# Side-chain swaps in a minibinder for guanylate kinase

The target is guanylate kinase from Bacteroidota.

Target sequence: MNKVIIFSAPSGSGKTTLVKHSLENFPHLEFSISATTRAPREGEAHGKDYYFLTPDEFRKKISEDAFVEHEEVYADKFYGTLKSEIERIWKNGKTVIFDVDVVGGVNLKKIFGDQAISIFIAPPSIEELEKRLIKRNTDSLETIKTRVNKAQEELGYQHLFDQVLINDDLETAKKEIENIISNFTEK

Starting binder sequence: MSAEELLEEILQRFLDELDAVDDDDDDAMYSVFNRFLRELGIEPKSRRVGRRQFRVSGRIIRQRLRDTMRSIVEENREELVRRLEEAMEQ

Modelled complex:
């Protein structure tokens, strides 16, 4: 009932597309709303875009161990994920989605244990990833090589995930992610 | 070019450079952020200290840094413009 889905991927593996597809096909999935101490911009609303807190309120919540993660990016500019927001999503009968880096995915799985399924989205190979990045012609060759090297390092973590989804053909990957999510959320 | 236009140009350069950083290189994102704070005459006070039970994706970090720089500029606009006016008179 109280469930979490964790998505991680090396850059260029198509994680964003598959996460968006998952949200569109499973209305019971929800991203957490982050907390921040920055002022709301025009058109933003508390409880929709962010939970807008004062720095003092944020620090009080830190002392209460109220966050799953938090960071001070600049003096008095905090961001974080409230534990109460995860509880809110669960109380509404929904599953929480995390979109995190590879190390973050491993750590979240440790935190949530059997309540979580962790999904690593991989390219078919490093060679194919490099070919895709070159074909896009959006980055320099130097930047592409850096991204490929980091992706190779991150692929070394895939054995720590509950599921490895190889994103070769997008339509096939969409069906596979649907099956993974359906099987997990029906338990 | 007015000081206000220069401030907006500096902000746009920050956003462009930040967007060019790889999603998985958050150290580079913070380095860009801190360099542009110094260009504005603001001492970097970025603290990568906190209790992190997991690390959010680099795309989220990039958005947090984009939003934070905009907030800093908005909150300090009059002072920043004045500093730039003085620098341009030299």

None of these binders has been made or assayed, and every structure and binding effect described here is a prediction.

## The acidic loop and its partners in the helices

The first step combines D23H and R64P, and predicted affinity is essentially unchanged. In the binder's third helix, R64 forms a salt bridge with target E69 and both packs against and hydrogen-bonds to target Y79. Proline gives these up and only grazes target Y50. Meanwhile the binder shifts, and H23 reaches target T16 and T17 from a loop position that had no steady partner. The new contacts may offset the loss. The starting design remains the parent sequence, the best so far and the base for the next swaps.

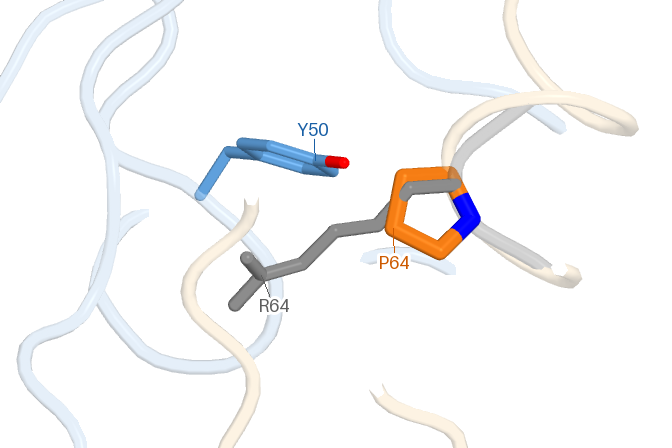
R64P near target Y50, with the old binder laid onto the new pose, the old side chain in gray, the new one in orange and target residues in blue. Only one of the repeated predictions is pictured each time, with dashes for its possible hydrogen bonds; the text counts only contacts that most of the models share.

D22P with S71D also scores level with the parent sequence. Proline still packs against target R147 but cannot keep the aspartate's salt bridge. In the third helix, D71 turns a marginal contact into a salt bridge with target K77. One charge pair seems to be traded for another, and neither swap is kept.

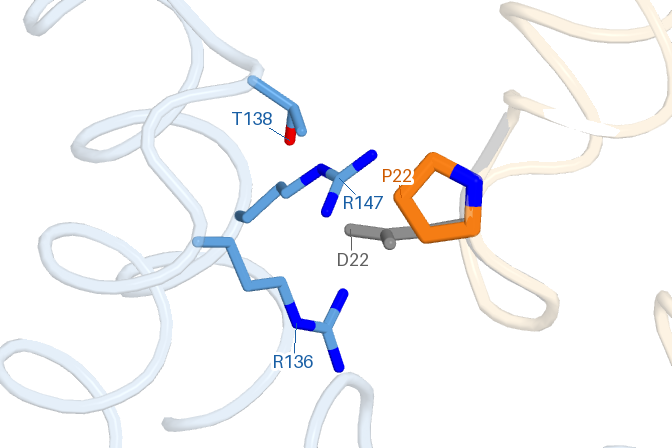
D22P beside target R136, T138 and R147, with the old binder laid onto the new pose.

F33L with R64S is predicted to impair binding severely. In the parent sequence, F33 in the second helix rests on target Y74, while R64 holds target E69 and Y79. Both replacements are smaller, and serine has no charge to offer the glutamate. The variant yields no reliable binding arrangement, so its contacts cannot show which swap is responsible.

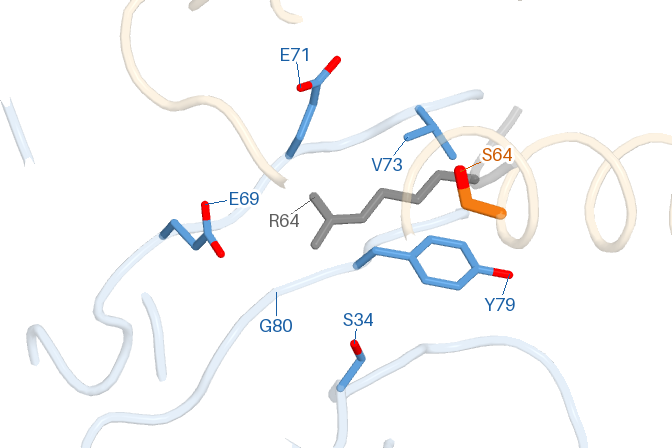
R64S with target S34, E69, E71, V73, Y79 and G80.

Predicted affinity falls just as sharply with F33Q and R64M, again without a trustworthy model of the complex. Glutamine puts a polar group where a ring met target Y74, and methionine keeps much of arginine's length without its charge. Length alone evidently does not rescue this pair, although the earlier proline variant shows that losing R64 need not always be costly. Both pairs are discarded.

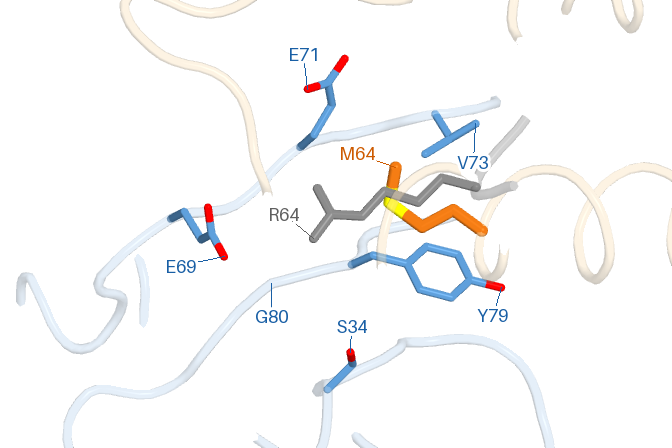
R64M with target S34, E69, E71, V73, Y79 and G80.

R64A with T68F scores below the parent sequence and is dropped. A64 still touches target Y79 but loses the salt bridge to target E69. F68 keeps the threonine's packing on target V73 and K77 and extends to R38 and F78, at the cost of a hydrogen bond to Y79. The binder shifts, and the broader packing apparently fails to repay the lost polar contacts.

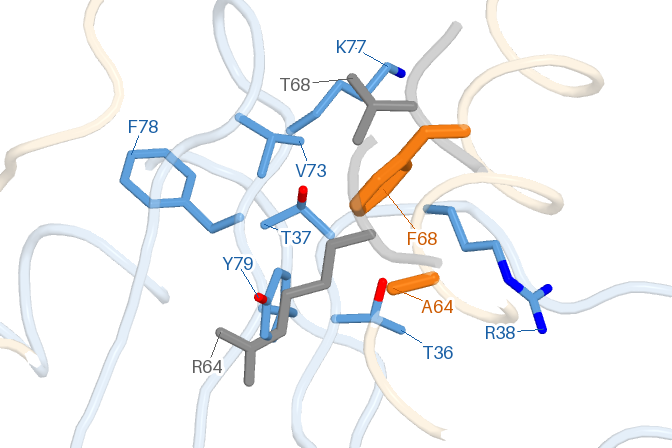
T68F and R64A among target residues including R38, V73, K77, F78 and Y79.

## The central loop and the adjoining helix

S46R with R59K leaves predicted binding where it was. Binder S46 only brushes target V73 and Y74, and arginine finds no lasting partner from this loop position. In the third helix, K59 lies against target T16 instead of forming the arginine's salt bridge with target D99. That bridge appears dispensable, and the parent sequence stands.

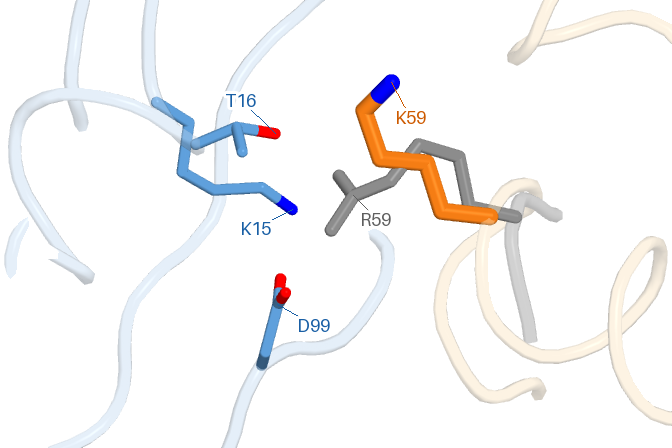
R59K near target K15, T16 and D99.

The next step, V56M with T68I, has no clear effect on predicted affinity and is not retained. Methionine in the loop packs against target E69 as valine does. Isoleucine, branched like threonine, keeps the contacts with target V73 and K77 and replaces the hydrogen bond to Y79 with packing. The hydroxyl at binder position 68 therefore seems optional.

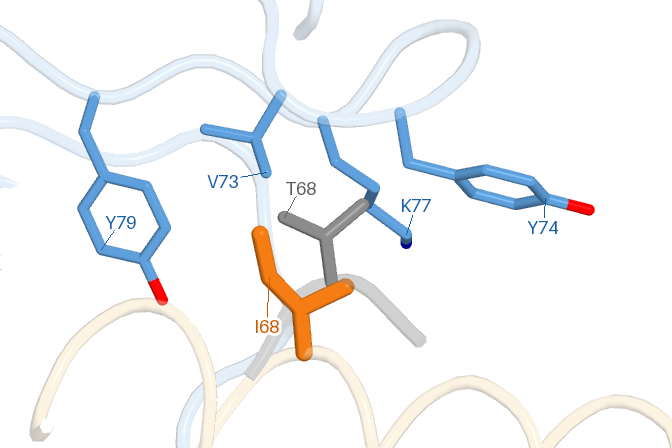
T68I against target V73, Y74, K77 and Y79.

D22P returns alongside S46E, and the pair scores about the same as the parent sequence. This time the proline leaves target R147 for R136, while binder D25 packs against R147 and binder D27 pairs with target K150. The acidic loop seems able to redistribute its contacts among these basic residues. E46, like arginine before it, has no steady partner. Neither swap is carried forward.

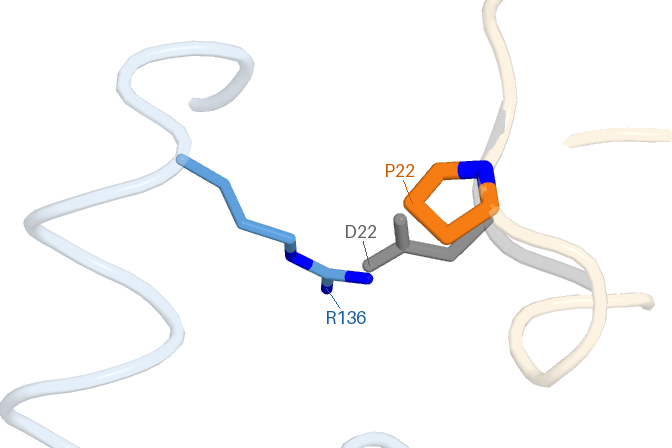
D22P beside target R136, with the old binder laid onto the new pose.

E43R with E74V is likewise predicted to be neutral. Binder position 43, in the loop, barely reaches target Y74 with either charge. In the third helix, valine removes the salt bridge between binder E74 and target R41 and makes nothing in its place. The bridge probably contributes little, and the parent sequence is unchanged.

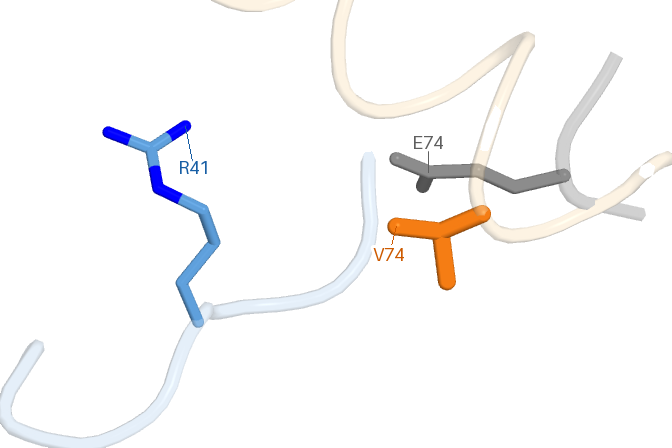
E74V near target R41.

Predicted affinity holds steady with K45I and S71Q. Isoleucine widens the lysine's contact with target Y74 and A75 to include E72 and V73, and glutamine is long enough to pack against target R38 and K77, which serine hardly reaches. The E74 bridge to target R41 is lost. More contact brings no evident gain, and the swaps are left behind.

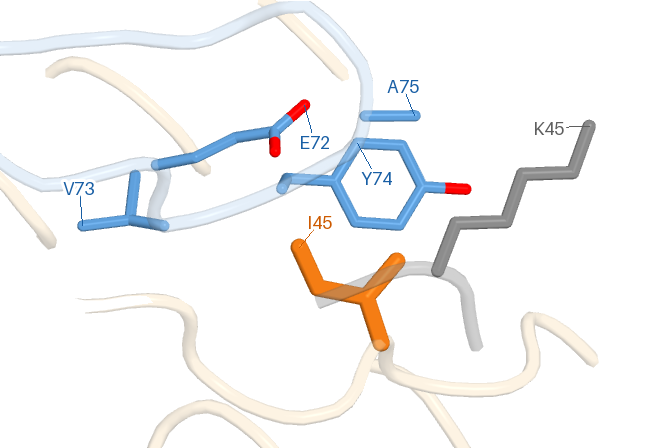
K45I against target E72, V73, Y74 and A75.

R48S with I72V neither stabilizes nor destabilizes the modelled complex appreciably. Binder R48 is only loosely associated with target E71 and E72, so shortening it removes little, and binder R52 now pairs with target E71. V72 preserves the isoleucine's packing on target Y74. The starting design continues as the parent sequence.

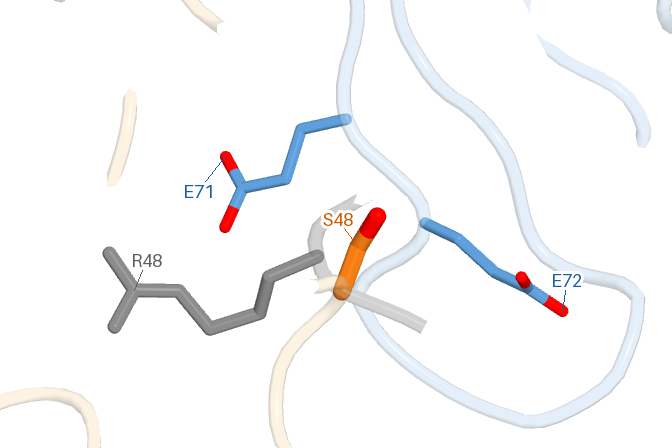
R48S near target E71 and E72.

## Around target R41 and G104

D67G with R70E, both in the third helix, is predicted to improve binding. Glycine surrenders the aspartate's packing and salt bridge with target R38. At binder position 70, an arginine that lay against target R41, positive beside positive, becomes a glutamate that packs there and forms a salt bridge, while binder E74 loses its own bridge to R41. Better charge matching is a plausible explanation, though neither swap is tried alone. This variant becomes the parent sequence.

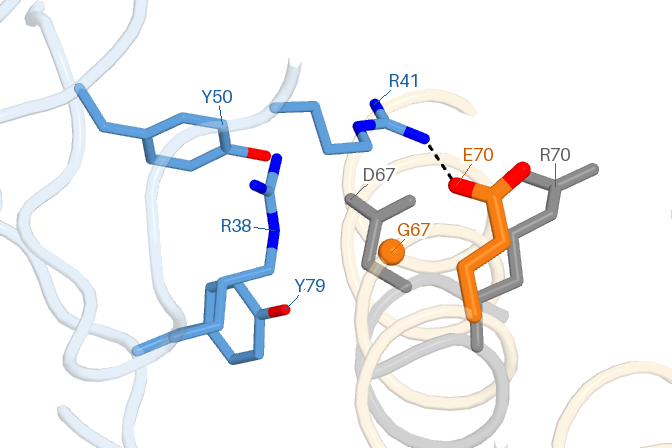
D67G and R70E with target R38, R41, Y50 and Y79.

Adding F54I and E89R raises predicted affinity by a large margin. Binder F54 reaches from the central loop into a largely nonpolar patch at target V100, G104 and L108. Isoleucine keeps these contacts and the one with target E69, gives up V68 and F98, and gains N107. Nearby, binder V49 now packs on target E71 and binder R51 pairs with target D65. Position 89, near the end of the third helix, has no steady contact before or after. A better fit of the branched side chain is thus the likelier cause, although an indirect effect of R89 cannot be excluded. Both swaps enter the parent sequence.

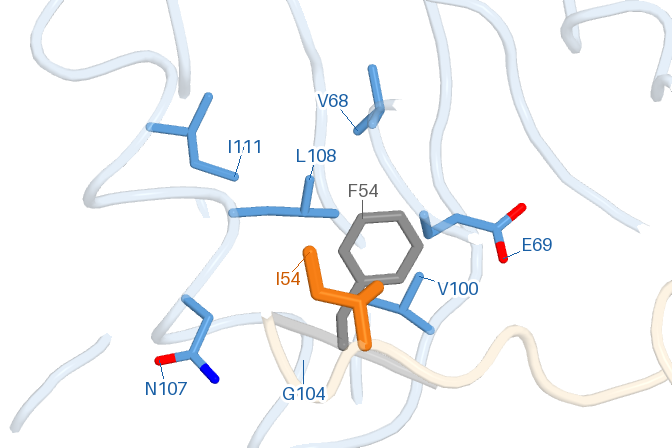
F54I among target V68, E69, V100, G104, N107, L108 and I111.

I54A with G67E scores below this new parent sequence and is not kept. Alanine still touches target V100, G104 and L108 but no longer reaches E69 or N107. The backbone hydrogen bonds from binder R48 and G50 to target E72 and H70 also disappear. E67 gains a salt bridge with target R38 and hydrogen bonds to Y50 and Y79, yet the pair loses overall. An underfilled patch may loosen the loop, though the glutamate could share the blame.

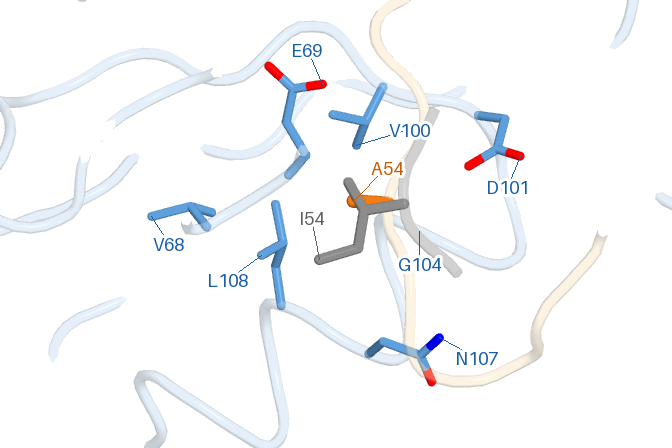
I54A with target V68, E69, V100, D101, G104, N107 and L108.

## Polar contacts along the loop and third helix

F33L with S57I leaves predicted affinity about level, so the parent sequence stays. By now binder F33 only skims target V73 and Y74, and leucine is similarly detached. Its tolerance here hints that R64S mattered in the earlier F33L pair, although the background differs. I57 exchanges the serine's hydrogen bonds to target K15 and D99 for packing, while keeping the backbone-to-backbone bond with D99, which may be the more important feature.

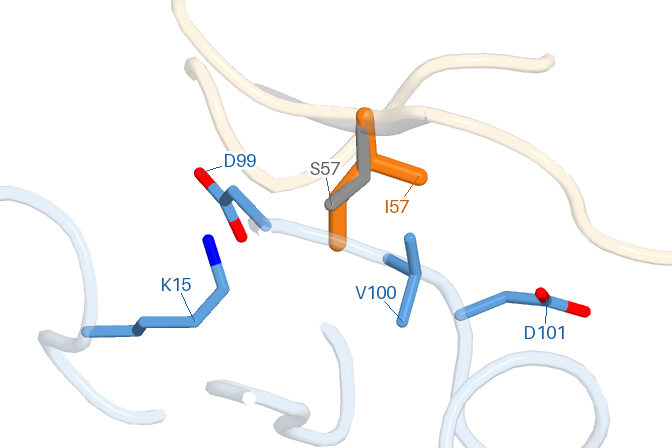
S57I with target K15, D99, V100 and D101.

R52E with S71Y is predicted to destabilize the complex and is discarded. In the parent sequence, loop residue R52 forms a salt bridge with target D65, hydrogen-bonds to target F67 and N107, and packs on I111. Glutamate retains only a faint contact with N107, and its charge is ill suited to D65. Y71 extends the serine's packing on target R38 to A39 and K77. Since other swaps at binder position 71 were tolerated, losing the R52 network is the more probable cause, though the tyrosine is not cleared.

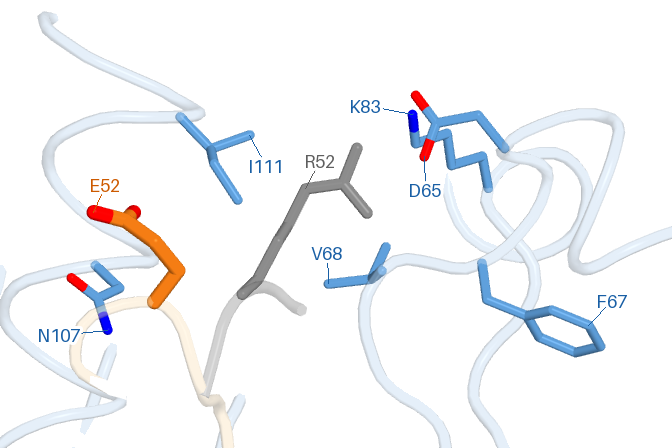
R52E with target D65, F67, V68, K83, N107 and I111.

With R48Y and R64E, predicted affinity falls steeply. Y48 loses the backbone pairing with target E72 and sits only loosely by E71 and E72. E64 keeps the contacts with target Y79 but loses the hydrogen bond to S34 and the salt bridge to E69, placing a negative charge where a positive one was matched. Repulsion may add to the damage, but the two swaps cannot be separated, and neither is kept.

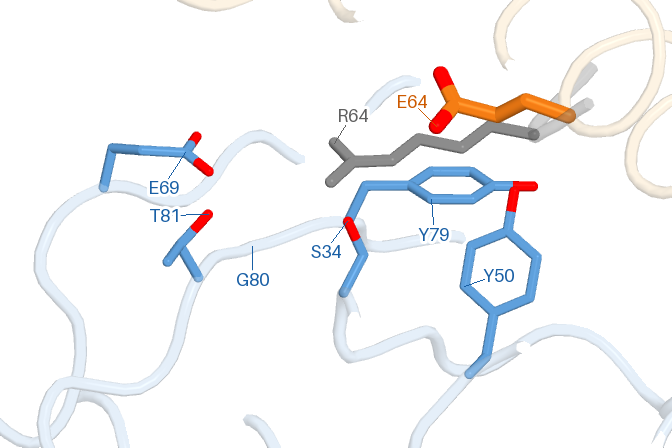
R64E with target S34, Y50, E69, Y79, G80 and T81.

## The interface as a whole

The best design carries F54I, D67G, R70E and E89R. It scores far above the starting binder, and its interface is predicted with confidence.

Final binder sequence: MSAEELLEEILQRFLDELDAVDDDDDDAMYSVFNRFLRELGIEPKSRRVGRRQIRVSGRIIRQRLRGTMESIVEENREELVRRLEEAMRQ

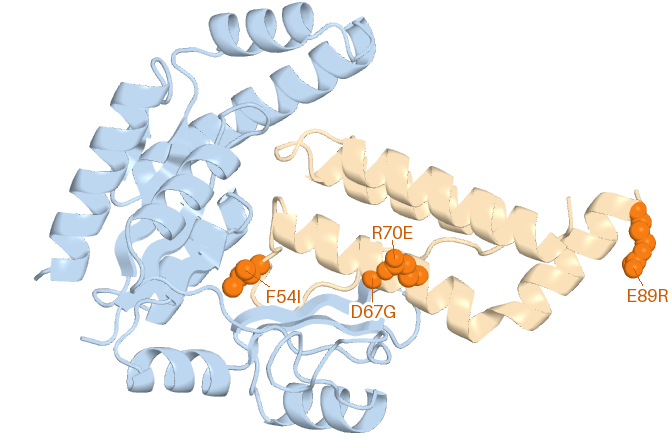
The final complex, with the target in pale blue, the binder in pale orange and side chains that differ from the start as orange spheres.

The predictions favor a central loop that pairs its backbone with target H70, E72, D99 and D101 and places a medium-sized, branched hydrophobic side chain at binder position 54, against target V100, G104 and L108. They also favor matched charges: binder R52 at target D65, R64 at target E69 and Y79, and an acid at position 70 facing target R41, here alongside G67. Binder L37, I42 and I72 supply nonpolar cover for target Y74, while the acidic loop meets target R136, R147 and K150 in more than one workable arrangement. Binder positions 43, 46 and 74 appear permissive.

Because every swap comes in a pair, the cautions are inferences. The predictions argue against acids at binder positions 52 and 64, against shrinking position 54 to alanine, and against removing R64 without compensating contacts elsewhere. Aromatic bulk at positions 68 and 71 adds contacts but appears only in variants with weaker predicted binding, so close fit and complementary charge look like better guides than contact area.